# Side-chain chemistry at an antibody interface with a bacterial toxin

A surface rich in lysine, asparagine and glutamine poses a chemical problem for a binder: these side chains are flexible and well hydrated, and burying them carries a cost that new contacts must repay. The site studied here, on a bacterial toxin or possibly one domain of it, mixed such residues with aliphatic ones across helices, strands and loops. The binder was an antibody Fv, comprising heavy-chain (HC) and light-chain (LC) variable domains. No binding measurements were used, and every structure and effect described is a prediction.

Target sequence: MGSGNSGFFKNTKGALKPEHLLYELIKSDVKFNKEDVLMITKAKNNKIVWLEKGNNLSGLQHIINRHGNQFLAKGITKEDLPVFLKTTIENGKIIGKQGKFNSQPRIIYEVNYNGKVVKVAITISDNGYIVGANPK

Starting Fv: VH: EVQLVQSGAEVKKPGASVKVSCKASGYGFDTINYHWVRQAPGQGLEWIGGINPFFNIIFYRRKFQGRVTMTADTSTSTVYMELSSLRSEDTAVYYCARNADGYYSFAYWGQGTLVTVSS VL: DVQVTQSPSSLSASVGDRVTITCRSSESLLSPEGYELLSWYLHKPGKAPQLLIYEASNRASGVPDRFSGSGSGTDFTLTISSLQPEDFATYYCQQHYTNLATFGQGTKVEIK

In silico complex, binder last:
């Protein structure tokens, strides 16, 4: 399989998809589309969390289509989104939760990104898949 | 403002191919799904497939699998649909369409391209 | 694949009548984030289709308030509260639950 760049995203092994986390995800028996993975990280509770290209329902396509202009208004381009979400999940301060969306938690983060404080809600499924995200 | 401008009408013989273009203007060309829909005389709207140019994700209705090819050219903001092995039943008006900003309905439509297949 | 089926296939009505068109999906169209992934369109001969309703119940920009959508899960309804002469058209529901964006077979509304 070739270099795998999807135009704007850098899929470097050390930056967005650390080899040890990808291996851990593979071994967990969680179903996922390996070829579509754009970012893998750990949430503060030590669970693997990952972002895929997705579709209309969930993932990066969903986030961009529904909220891309809202993120852009906060200075976060579509090219930034994988890194922004990784940074937020790893370093952001959890300031709340919204439980209204089925049983999947919608976690509200506050994060300093490029000198601006940004609030963002991230919906993560029970298995660690990033369903959606929107700025607050 | 988003506009979709399609290439002109085509007359083709059975067995030939046709390639219809759809040039988009406005922002967000490469990250939004574009779709092709046709209507044959006396028939309803029929979704053919779609493409996301940014992710290069292409999805076809099963009926058209093997006969349709969809491509995008980001440098010209143009999506294409090529339909091969044409039959008289492929005579239709072909529309391109684009998802809305913020939801998945087809908010923007091209003017339509009549493709006539006749012997 | 998700299929959507409209009822009726055609109907005739007078100006001022209330018209109801139904759309049934083979699977729930409720997304993980709570959106109903169903749209309604109007199509007249010689013109491009026009979006009427998105996410089951929201009117698209510029659509008159006599058009309304309702329903959830698998059962959806388009209502025209007082039919006008310009409403003679074929109406389509469309599902967006996956990347496969299939249409119902259409409902032709004829003005008596």
């Amino acid at each position: 399989m070739g270099s795998g760049n999807s135009g704007f995203f850098k899929n470097t092994k050390g930056a967005l998809k650390p080899e040890h986390l990808l291996y851990e995800l593979i071994k967990s028996d969680v179903k996922f589309n390996k070829e579509d993975v754009l970012m893998i990280t750990k949430a503060k509770n030590n669970k693997i969390v990952w972002l895929e290209k997705g579709n209309n329902l969930s993932g990066l396509q969903h986030i961009i289509n529904r909220h891309g202009n809202q993120f852009l208004a906060k200075g976060i381009t579509k090219e930034d989104l994988p890194v922004f979400l990784k940074t937020t999940i790893e370093n952001g301060k959890i300031i709340g939760k919204q439980g209204k969306f089925n049983s999947q938690p919608r976690i509200i983060y506050e994060v300093n990104y490029n000198g601006k404080v940004v609030k963002v809600a991230i919906t993560i499924s029970d298995n660690g898949y990033i369903v959606g995200a929107n700025p607050k | 403002e988003v506009q979709l401008v399609q290439s002109g009408a085509e007359v083709k013989k059975p067995g030939a191919s046709v390639k219809v273009s759809c040039k988009a203007s406005g922002y967000g060309f490469d990250t939004i799904n574009y779709h092709w829909v046709r209507q044959a005389p006396g028939q309803g709207l029929e979704w053919i497939g779609g493409i996301n140019p940014f992710f290069n994700i292409i999805f076809y209705r099963r009926k058209f699998q093997g006969r349709v090819t969809m491509t995008a050219d980001t440098s010209t903001s143009t999506v294409y649909m090529e339909l091969s092995s044409l039959r008289s039943e492929d005579t239709a008006v072909y529309y391109c369409a684009r998802n809305a900003d913020g939801y998945y309905s087809f908010a923007y439509w091209g003017q339509g391209t009549l493709v006539t297949v006749s012997s | 694949d998700v299929q959507v089926t409209q009822s009726p296939s055609s109907l005739s009505a007078s100006v001022g009548d209330r018209v109801t068109i139904t759309c049934r999906s083979s699977e729930s169209l409720l997304s993980p984030e709570g959106y109903e992934l169903l749209s309604w369109y109007l199509h007249k001969p010689g013109k491009a289709p026009q979006l009427l309703i998105y996410e089951a119940s929201n009117r698209a920009s510029g659509v008159p308030d006599r058009f309304s959508g309702s329903g959830s899960g698998t059962d959806f309804t388009l209502t025209i509260s007082s039919l006008q002469p310009e409403d003679f058209a074929t109406y389509y529901c469309q599902q967006h639950y996956t990347n496969l964006a299939t249409f119902g077979q259409g409902t032709k509304v004829e003005i008596k």

Residues are numbered sequentially along each chain, not by an antibody convention. Each design was made from, and compared with, the parent sequence, meaning the best design at that point.

## The HC contact around toxin Lys53 and Ile64

The double mutation HC Ile32Thr/Phe55Asn made the modelled interaction much weaker. In the parent sequence, HC Phe55 lay against toxin Lys53, Leu60, Gln61 and Ile64, whereas HC Ile32 only grazed toxin Asn65. The variant could not be placed reliably on the target. Loss of the phenyl ring's nonpolar surface was a plausible cause, although the two mutations were not separated.

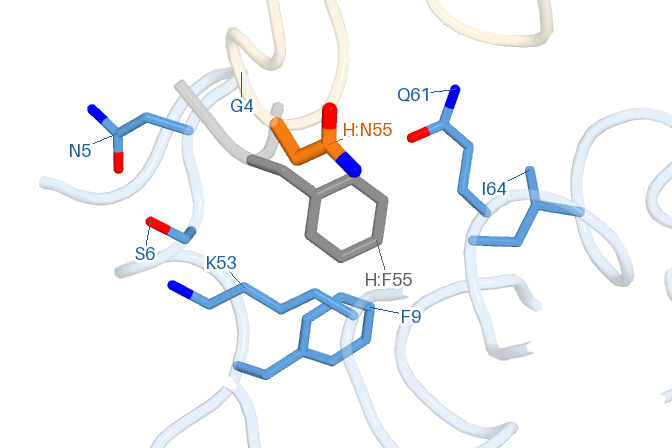
HC Phe55Asn, with the old side chain in gray, the new one in orange and toxin residues, including Lys53, Gln61 and Ile64, in blue. In every panel, a dashed line is a polar contact in that particular model; some don't hold up in repeat predictions, and the text doesn't count them.

## The LC loops at toxin His62 and Leu57

LC Glu33Gly was expected to reduce affinity greatly. This CDR-L1 glutamate had formed hydrogen bonds with toxin His62 and Thr123 and rested against His62 and Val131, and without it no dependable binding mode emerged. Glycine removes the carboxylate and loosens the backbone, either of which could have mattered.

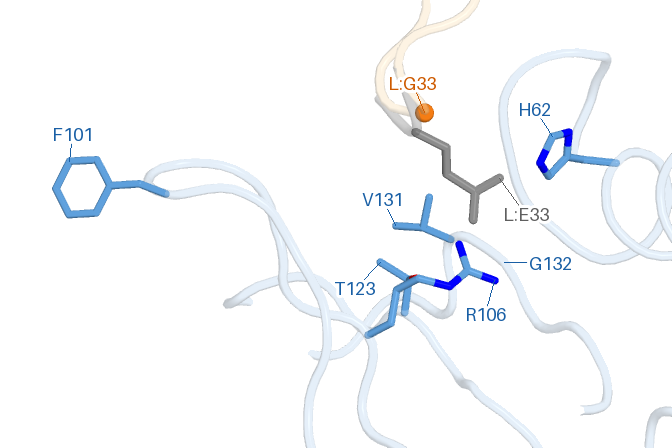
LC Glu33Gly with toxin His62, Thr123 and Val131.

With LC Tyr97Pro, the modelled interaction was essentially unchanged, and the starting sequence remained the parent. The tyrosine had packed against toxin Leu57, which the proline scarcely reached. LC Leu37 gained contact with the same leucine, perhaps compensating for the lost ring.

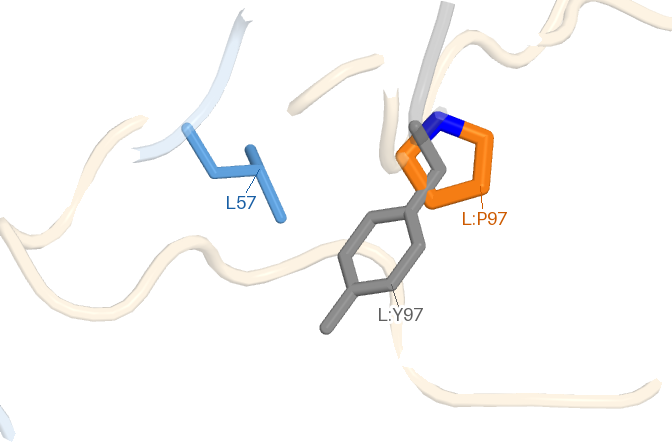
LC Tyr97Pro beside toxin Leu57.

## The CDR-H2 loop

HC Phe55Arg weakened the modelled interaction severely. The contacts with toxin Lys53, Leu60, Gln61 and Ile64 gave way to a complex too uncertain to interpret. A guanidinium group would probably be costly to bury beside leucine and isoleucine, particularly with a positively charged lysine nearby.

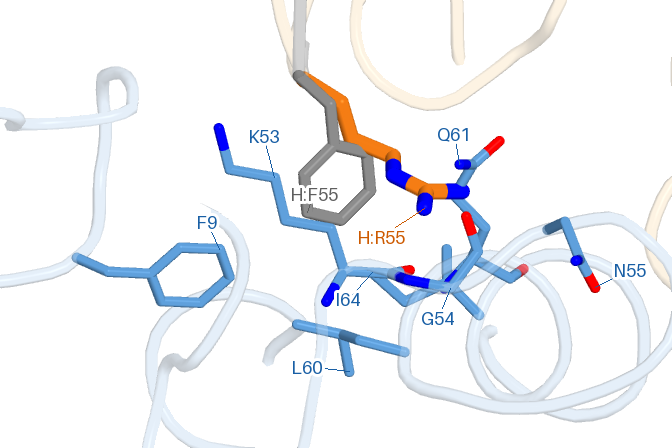
HC Phe55Arg superimposed on the parent pose, with toxin Lys53, Leu60, Gln61 and Ile64.

A large loss of affinity was also predicted for HC Phe55Arg/Tyr103Ile. HC Tyr103, in CDR-H3, had made only glancing contact with toxin Asn65 and Arg66, in contrast to the close packing of HC Phe55. Again no reliable complex was obtained. The arginine alone had been enough to cause such a loss, and the isoleucine did not rescue it.

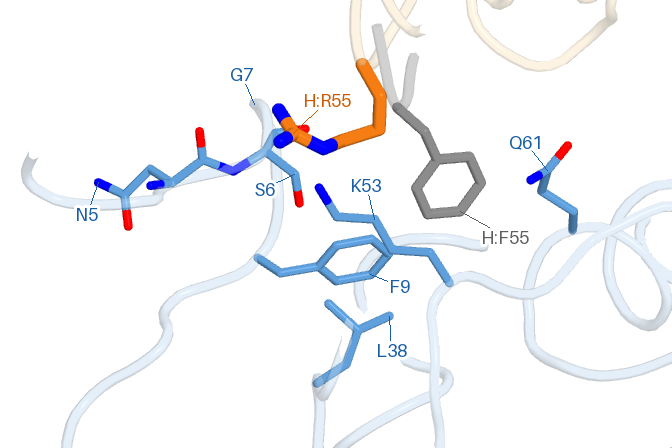
HC Phe55Arg from the double mutant, overlaid on the parent pose near toxin Phe9, Lys53 and Gln61.

At the adjacent position, HC Phe54Glu made the modelled interaction far weaker. The ring had packed against toxin Phe8, Phe9 and Lys78, and the glutamate variant had no well-defined placement. Although a carboxylate could in principle pair with the lysine, it appeared to be a poor substitute for nonpolar contact with aromatic rings and the lysine's methylene chain.

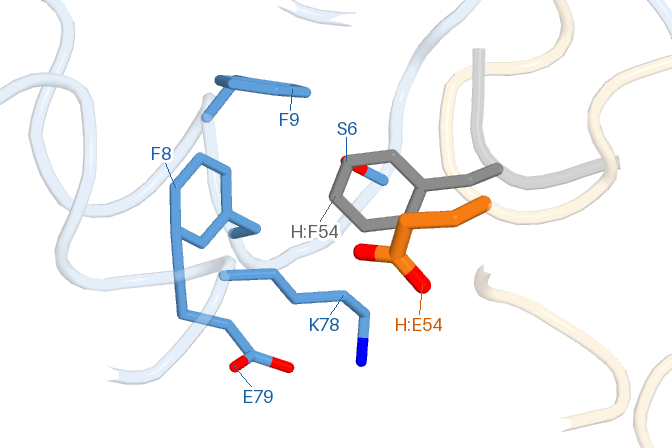
HC Phe54Glu with toxin Phe8, Phe9, Lys78 and Glu79.

HC Phe55Leu was expected to enhance affinity, and this design became the parent sequence. Leucine retained the packing against toxin Leu60 and Gln61, gave up that against Ile64, and engaged Lys53 through a backbone hydrogen bond instead of packing. HC Phe54 gained contact with toxin Glu79, while HC Tyr104 lost its hydrogen bonds to toxin His62 and the Asn56 backbone. Taken with the asparagine and arginine variants, this suggested that HC position 55 needed hydrophobicity but not aromaticity, and that a smaller, branched side chain fitted more comfortably.

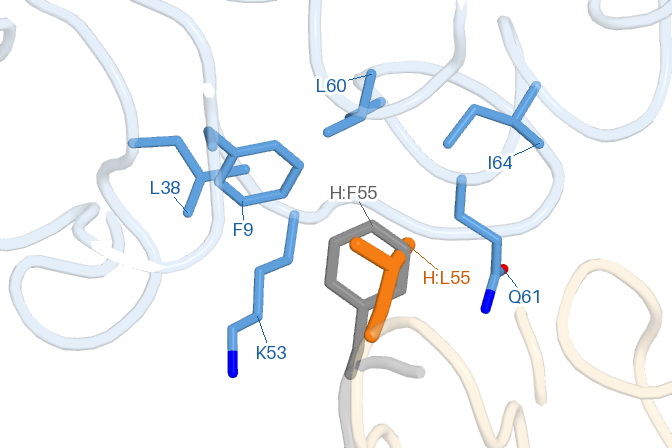
HC Phe55Leu among toxin Lys53, Leu60, Gln61 and Ile64.

HC Asn56Pro/Phe59Tyr left predicted affinity about where it was and was not retained. Whereas HC Asn56 had only brushed toxin Lys53, the proline made a backbone hydrogen bond to it and packed against toxin Ser6. HC Tyr59 bonded to the toxin Gly54 backbone, where phenylalanine had made no persistent contact. HC Tyr104 recovered its hydrogen bonds, and HC Phe54 exchanged packing against toxin Phe8 for a main-chain bond with Gly7. The added hydrogen bonds may have done little more than replace those with water.

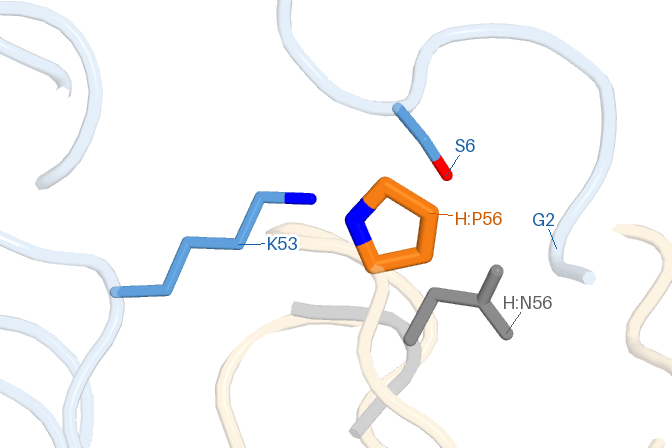
HC Asn56Pro with toxin Ser6 and Lys53.

## The helical surface from toxin Gln61 to Arg66

The modelled interaction became stronger with HC Asn33Ile/Asp101Val, and both mutations were carried into the parent sequence. In CDR-H1, Asn33 had hydrogen-bonded to toxin Gln61, and isoleucine packed against that residue instead. HC Val101, like the aspartate before it, lay at the margin of toxin Asn65, and it also grazed Asn69. New hydrogen bonds joined HC Asn52 to toxin Gln61 and HC Asn99 to toxin Asn65, while those from LC Tyr35 to toxin Arg66 and from LC Asn99 to the toxin Asn56 backbone disappeared. The glutamine thus acquired nonpolar cover while keeping a polar partner, a plausible benefit, though this design alone could not apportion the gain.

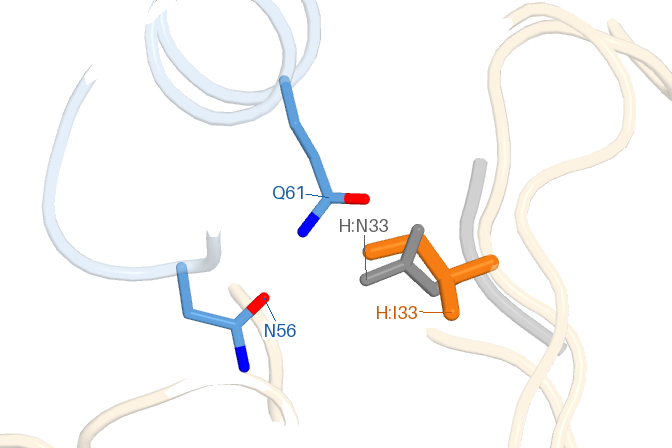
HC Asn33Ile with toxin Asn56 and Gln61.

Combining HC Ile33Ala with LC Leu37Tyr was expected to reduce affinity sharply. The parent residues had packed against toxin Gln61 and Leu57, respectively, and the variant yielded no trustworthy pose. Alanine may have left a gap, or tyrosine may have crowded the toxin leucine, but these effects could not be distinguished.

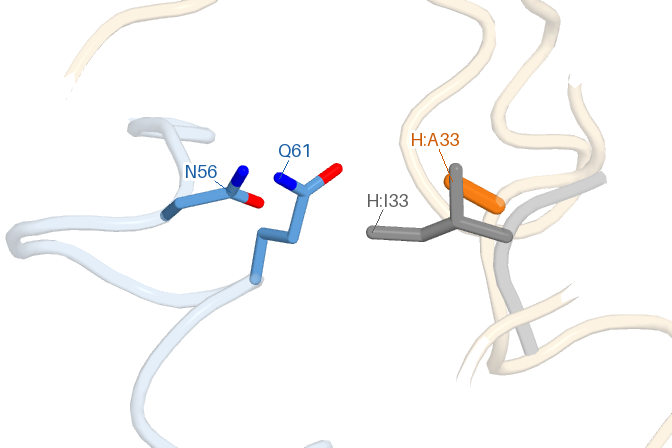
HC Ile33Ala placed on the parent pose, with toxin Asn56 and Gln61.

LC Glu55Gln weakened the modelled interaction. The CDR-L2 glutamate had formed a salt bridge with toxin Arg66, which the glutamine hardly contacted. LC Glu33 paired with the arginine instead but lost its packing against toxin Val131, and the contacts of LC Tyr35 with toxin His62 and LC Leu37 with toxin Leu57 were also lost. Because glutamine nearly preserves the shape of glutamate, the negative charge was probably what mattered.

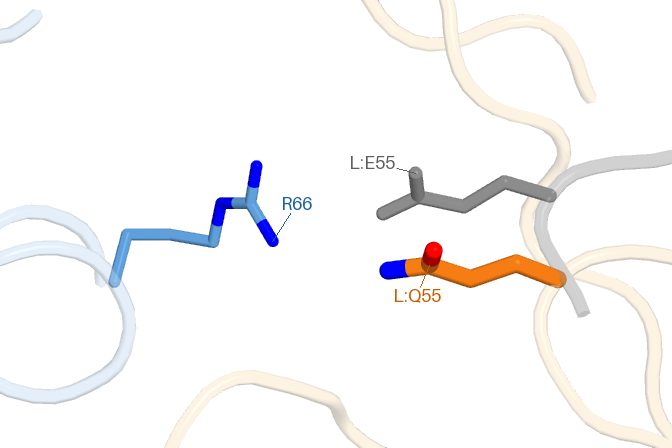
LC Glu55Gln beside toxin Arg66.

## The HC loops across the site

HC Phe54Leu was expected to reduce affinity. In this parent sequence the ring contacted toxin Ile64, Lys78 and Glu79; leucine kept Lys78 and reached Phe8 but lost the others. Together with the glutamate variant, this implied a preference for a broad aromatic surface. The same substitution therefore had opposite predicted effects at neighboring HC positions 54 and 55.

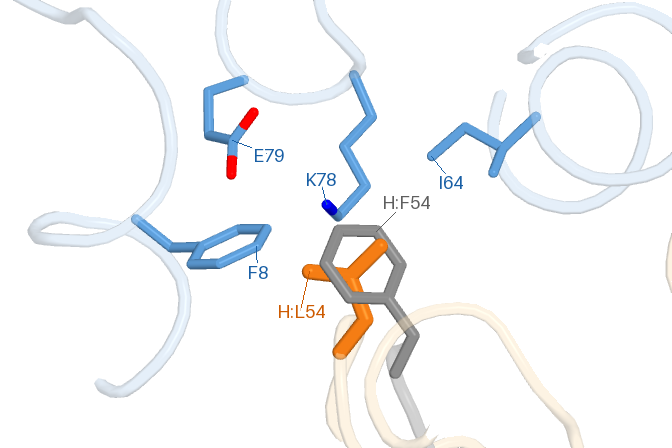
HC Phe54Leu with toxin Phe8, Ile64, Lys78 and Glu79.

No appreciable change in the modelled interaction followed from HC Asn56Arg/Tyr103Asn, and the parent sequence was kept. The arginine only skimmed toxin Ser6 and Lys53, remaining as peripheral as the asparagine it replaced. HC Asn103 made a backbone hydrogen bond to toxin Asn65, which the tyrosine had scarcely met, but HC Asn99 lost its own bond to that residue. LC Glu33 shifted its packing from toxin Val131 to His62, and HC Ile57 lost contact with toxin Gln61. These gains and losses apparently balanced.

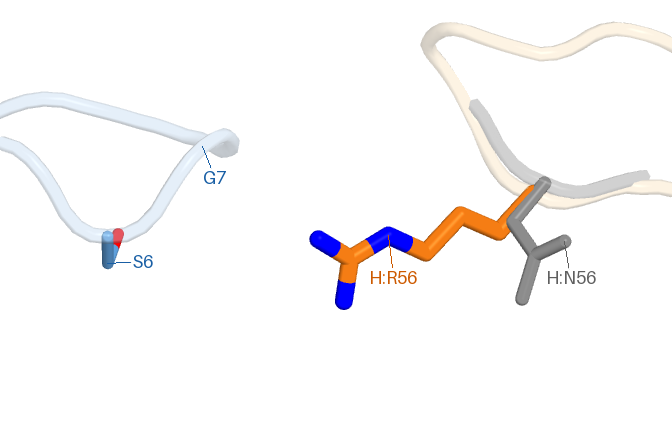
HC Asn56Arg near toxin Ser6 and Gly7.

HC Gly102Asp/Tyr104Lys made the modelled interaction much weaker. Aspartate kept the glycine's backbone hydrogen bond to toxin Arg66 but lost its main-chain pairing with Asn65. Lysine preserved the tyrosine's packing against toxin Asn56, though not Asn65, and hydrogen-bonded to His62 and the Asn56 backbone. Among other shifts, LC His96 lost its bond to toxin Asn56 as LC Asn99 gained one, LC Leu37 left toxin Leu57, and HC Val101 settled against toxin Asn69. This mixed exchange did not readily explain so large a loss. Burial of new charges or a need for glycine's backbone freedom may have contributed, but neither mutation was tested alone.

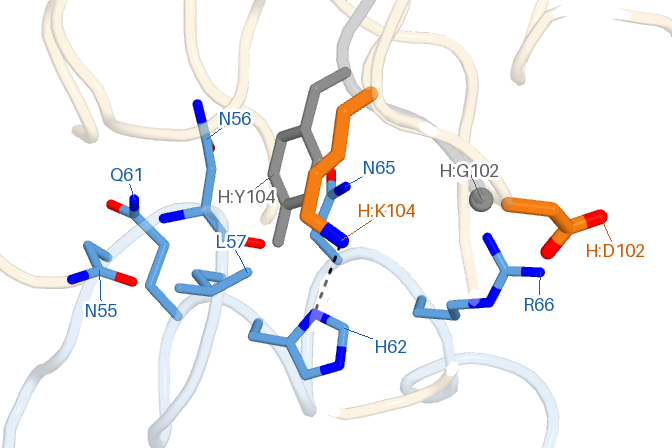
HC Gly102Asp/Tyr104Lys with toxin Asn56, His62, Asn65 and Arg66.

The reversion HC Ile33Asn was expected to reduce affinity. Packing against toxin Gln61 gave way to marginal contact with Asn56 and Gln61, HC Asn52 lost its hydrogen bond to that glutamine, and LC Leu37 lost contact with toxin Leu57. Renewed hydrogen bonds from HC Tyr104 and LC Asn99 did not compensate. Since HC Val101 was still present, this design isolated a contribution from HC Ile33, while leaving that of the valine unresolved.

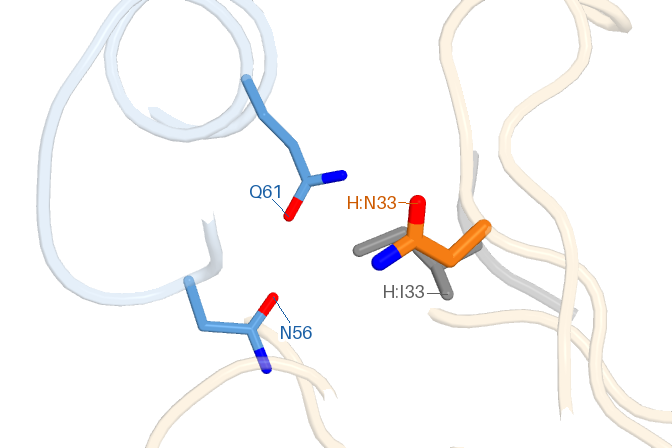
HC Ile33Asn with toxin Asn56 and Gln61.

## The interface as a whole

The best design carried HC Asn33Ile/Phe55Leu/Asp101Val and an unchanged LC. Its modelled interaction was much stronger than that of the starting Fv, although the interface was predicted with only moderate confidence.

Final Fv: VH: EVQLVQSGAEVKKPGASVKVSCKASGYGFDTIIYHWVRQAPGQGLEWIGGINPFLNIIFYRRKFQGRVTMTADTSTSTVYMELSSLRSEDTAVYYCARNAVGYYSFAYWGQGTLVTVSS VL: DVQVTQSPSSLSASVGDRVTITCRSSESLLSPEGYELLSWYLHKPGKAPQLLIYEASNRASGVPDRFSGSGSGTDFTLTISSLQPEDFATYYCQQHYTNLATFGQGTKVEIK

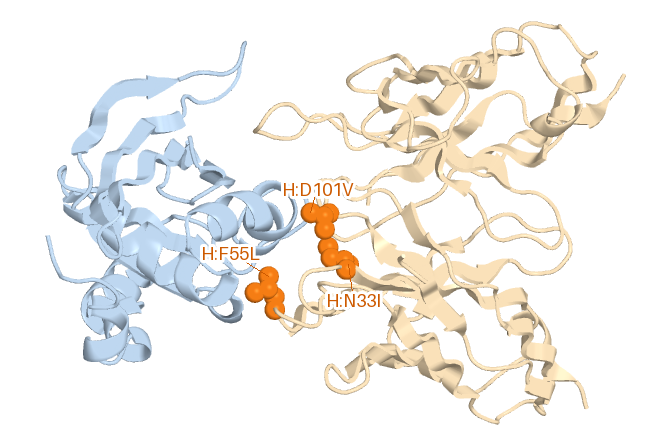
The final complex, with the toxin in pale blue, the Fv in pale orange and the side chains of HC Asn33Ile/Phe55Leu/Asp101Val as orange spheres.

On the HC, the predictions favored nonpolar side chains matched in shape to their surroundings: isoleucine at 33 against toxin Gln61, leucine at 55 against toxin Leu60 and Gln61, and phenylalanine at 54 across toxin Ile64, Lys78 and Glu79. On the LC they favored keeping the carboxylates, with Glu33 bonded to toxin His62 and Thr123 and Glu55 paired with toxin Arg66. HC Gly102 and Tyr104, which met toxin Asn56, Asn65 and Arg66, were supported only as a pair. HC positions 56, 59 and 103 and LC position 97 accepted some changes without evident benefit.

The predictions argued against charge at HC 54 or 55, a smaller side chain at HC 54, a return to asparagine at HC 33, and removal of either LC carboxylate. On the less direct evidence of paired mutations, they also disfavored asparagine at HC 55, charges at HC 102 and 104, and shrinking HC 33 while enlarging LC 37. Despite the polarity of the site, extra hydrogen bonds did not reliably raise predicted affinity, and the favored binder combined well-fitted hydrophobic packing from the HC with the existing acidic contacts of the LC.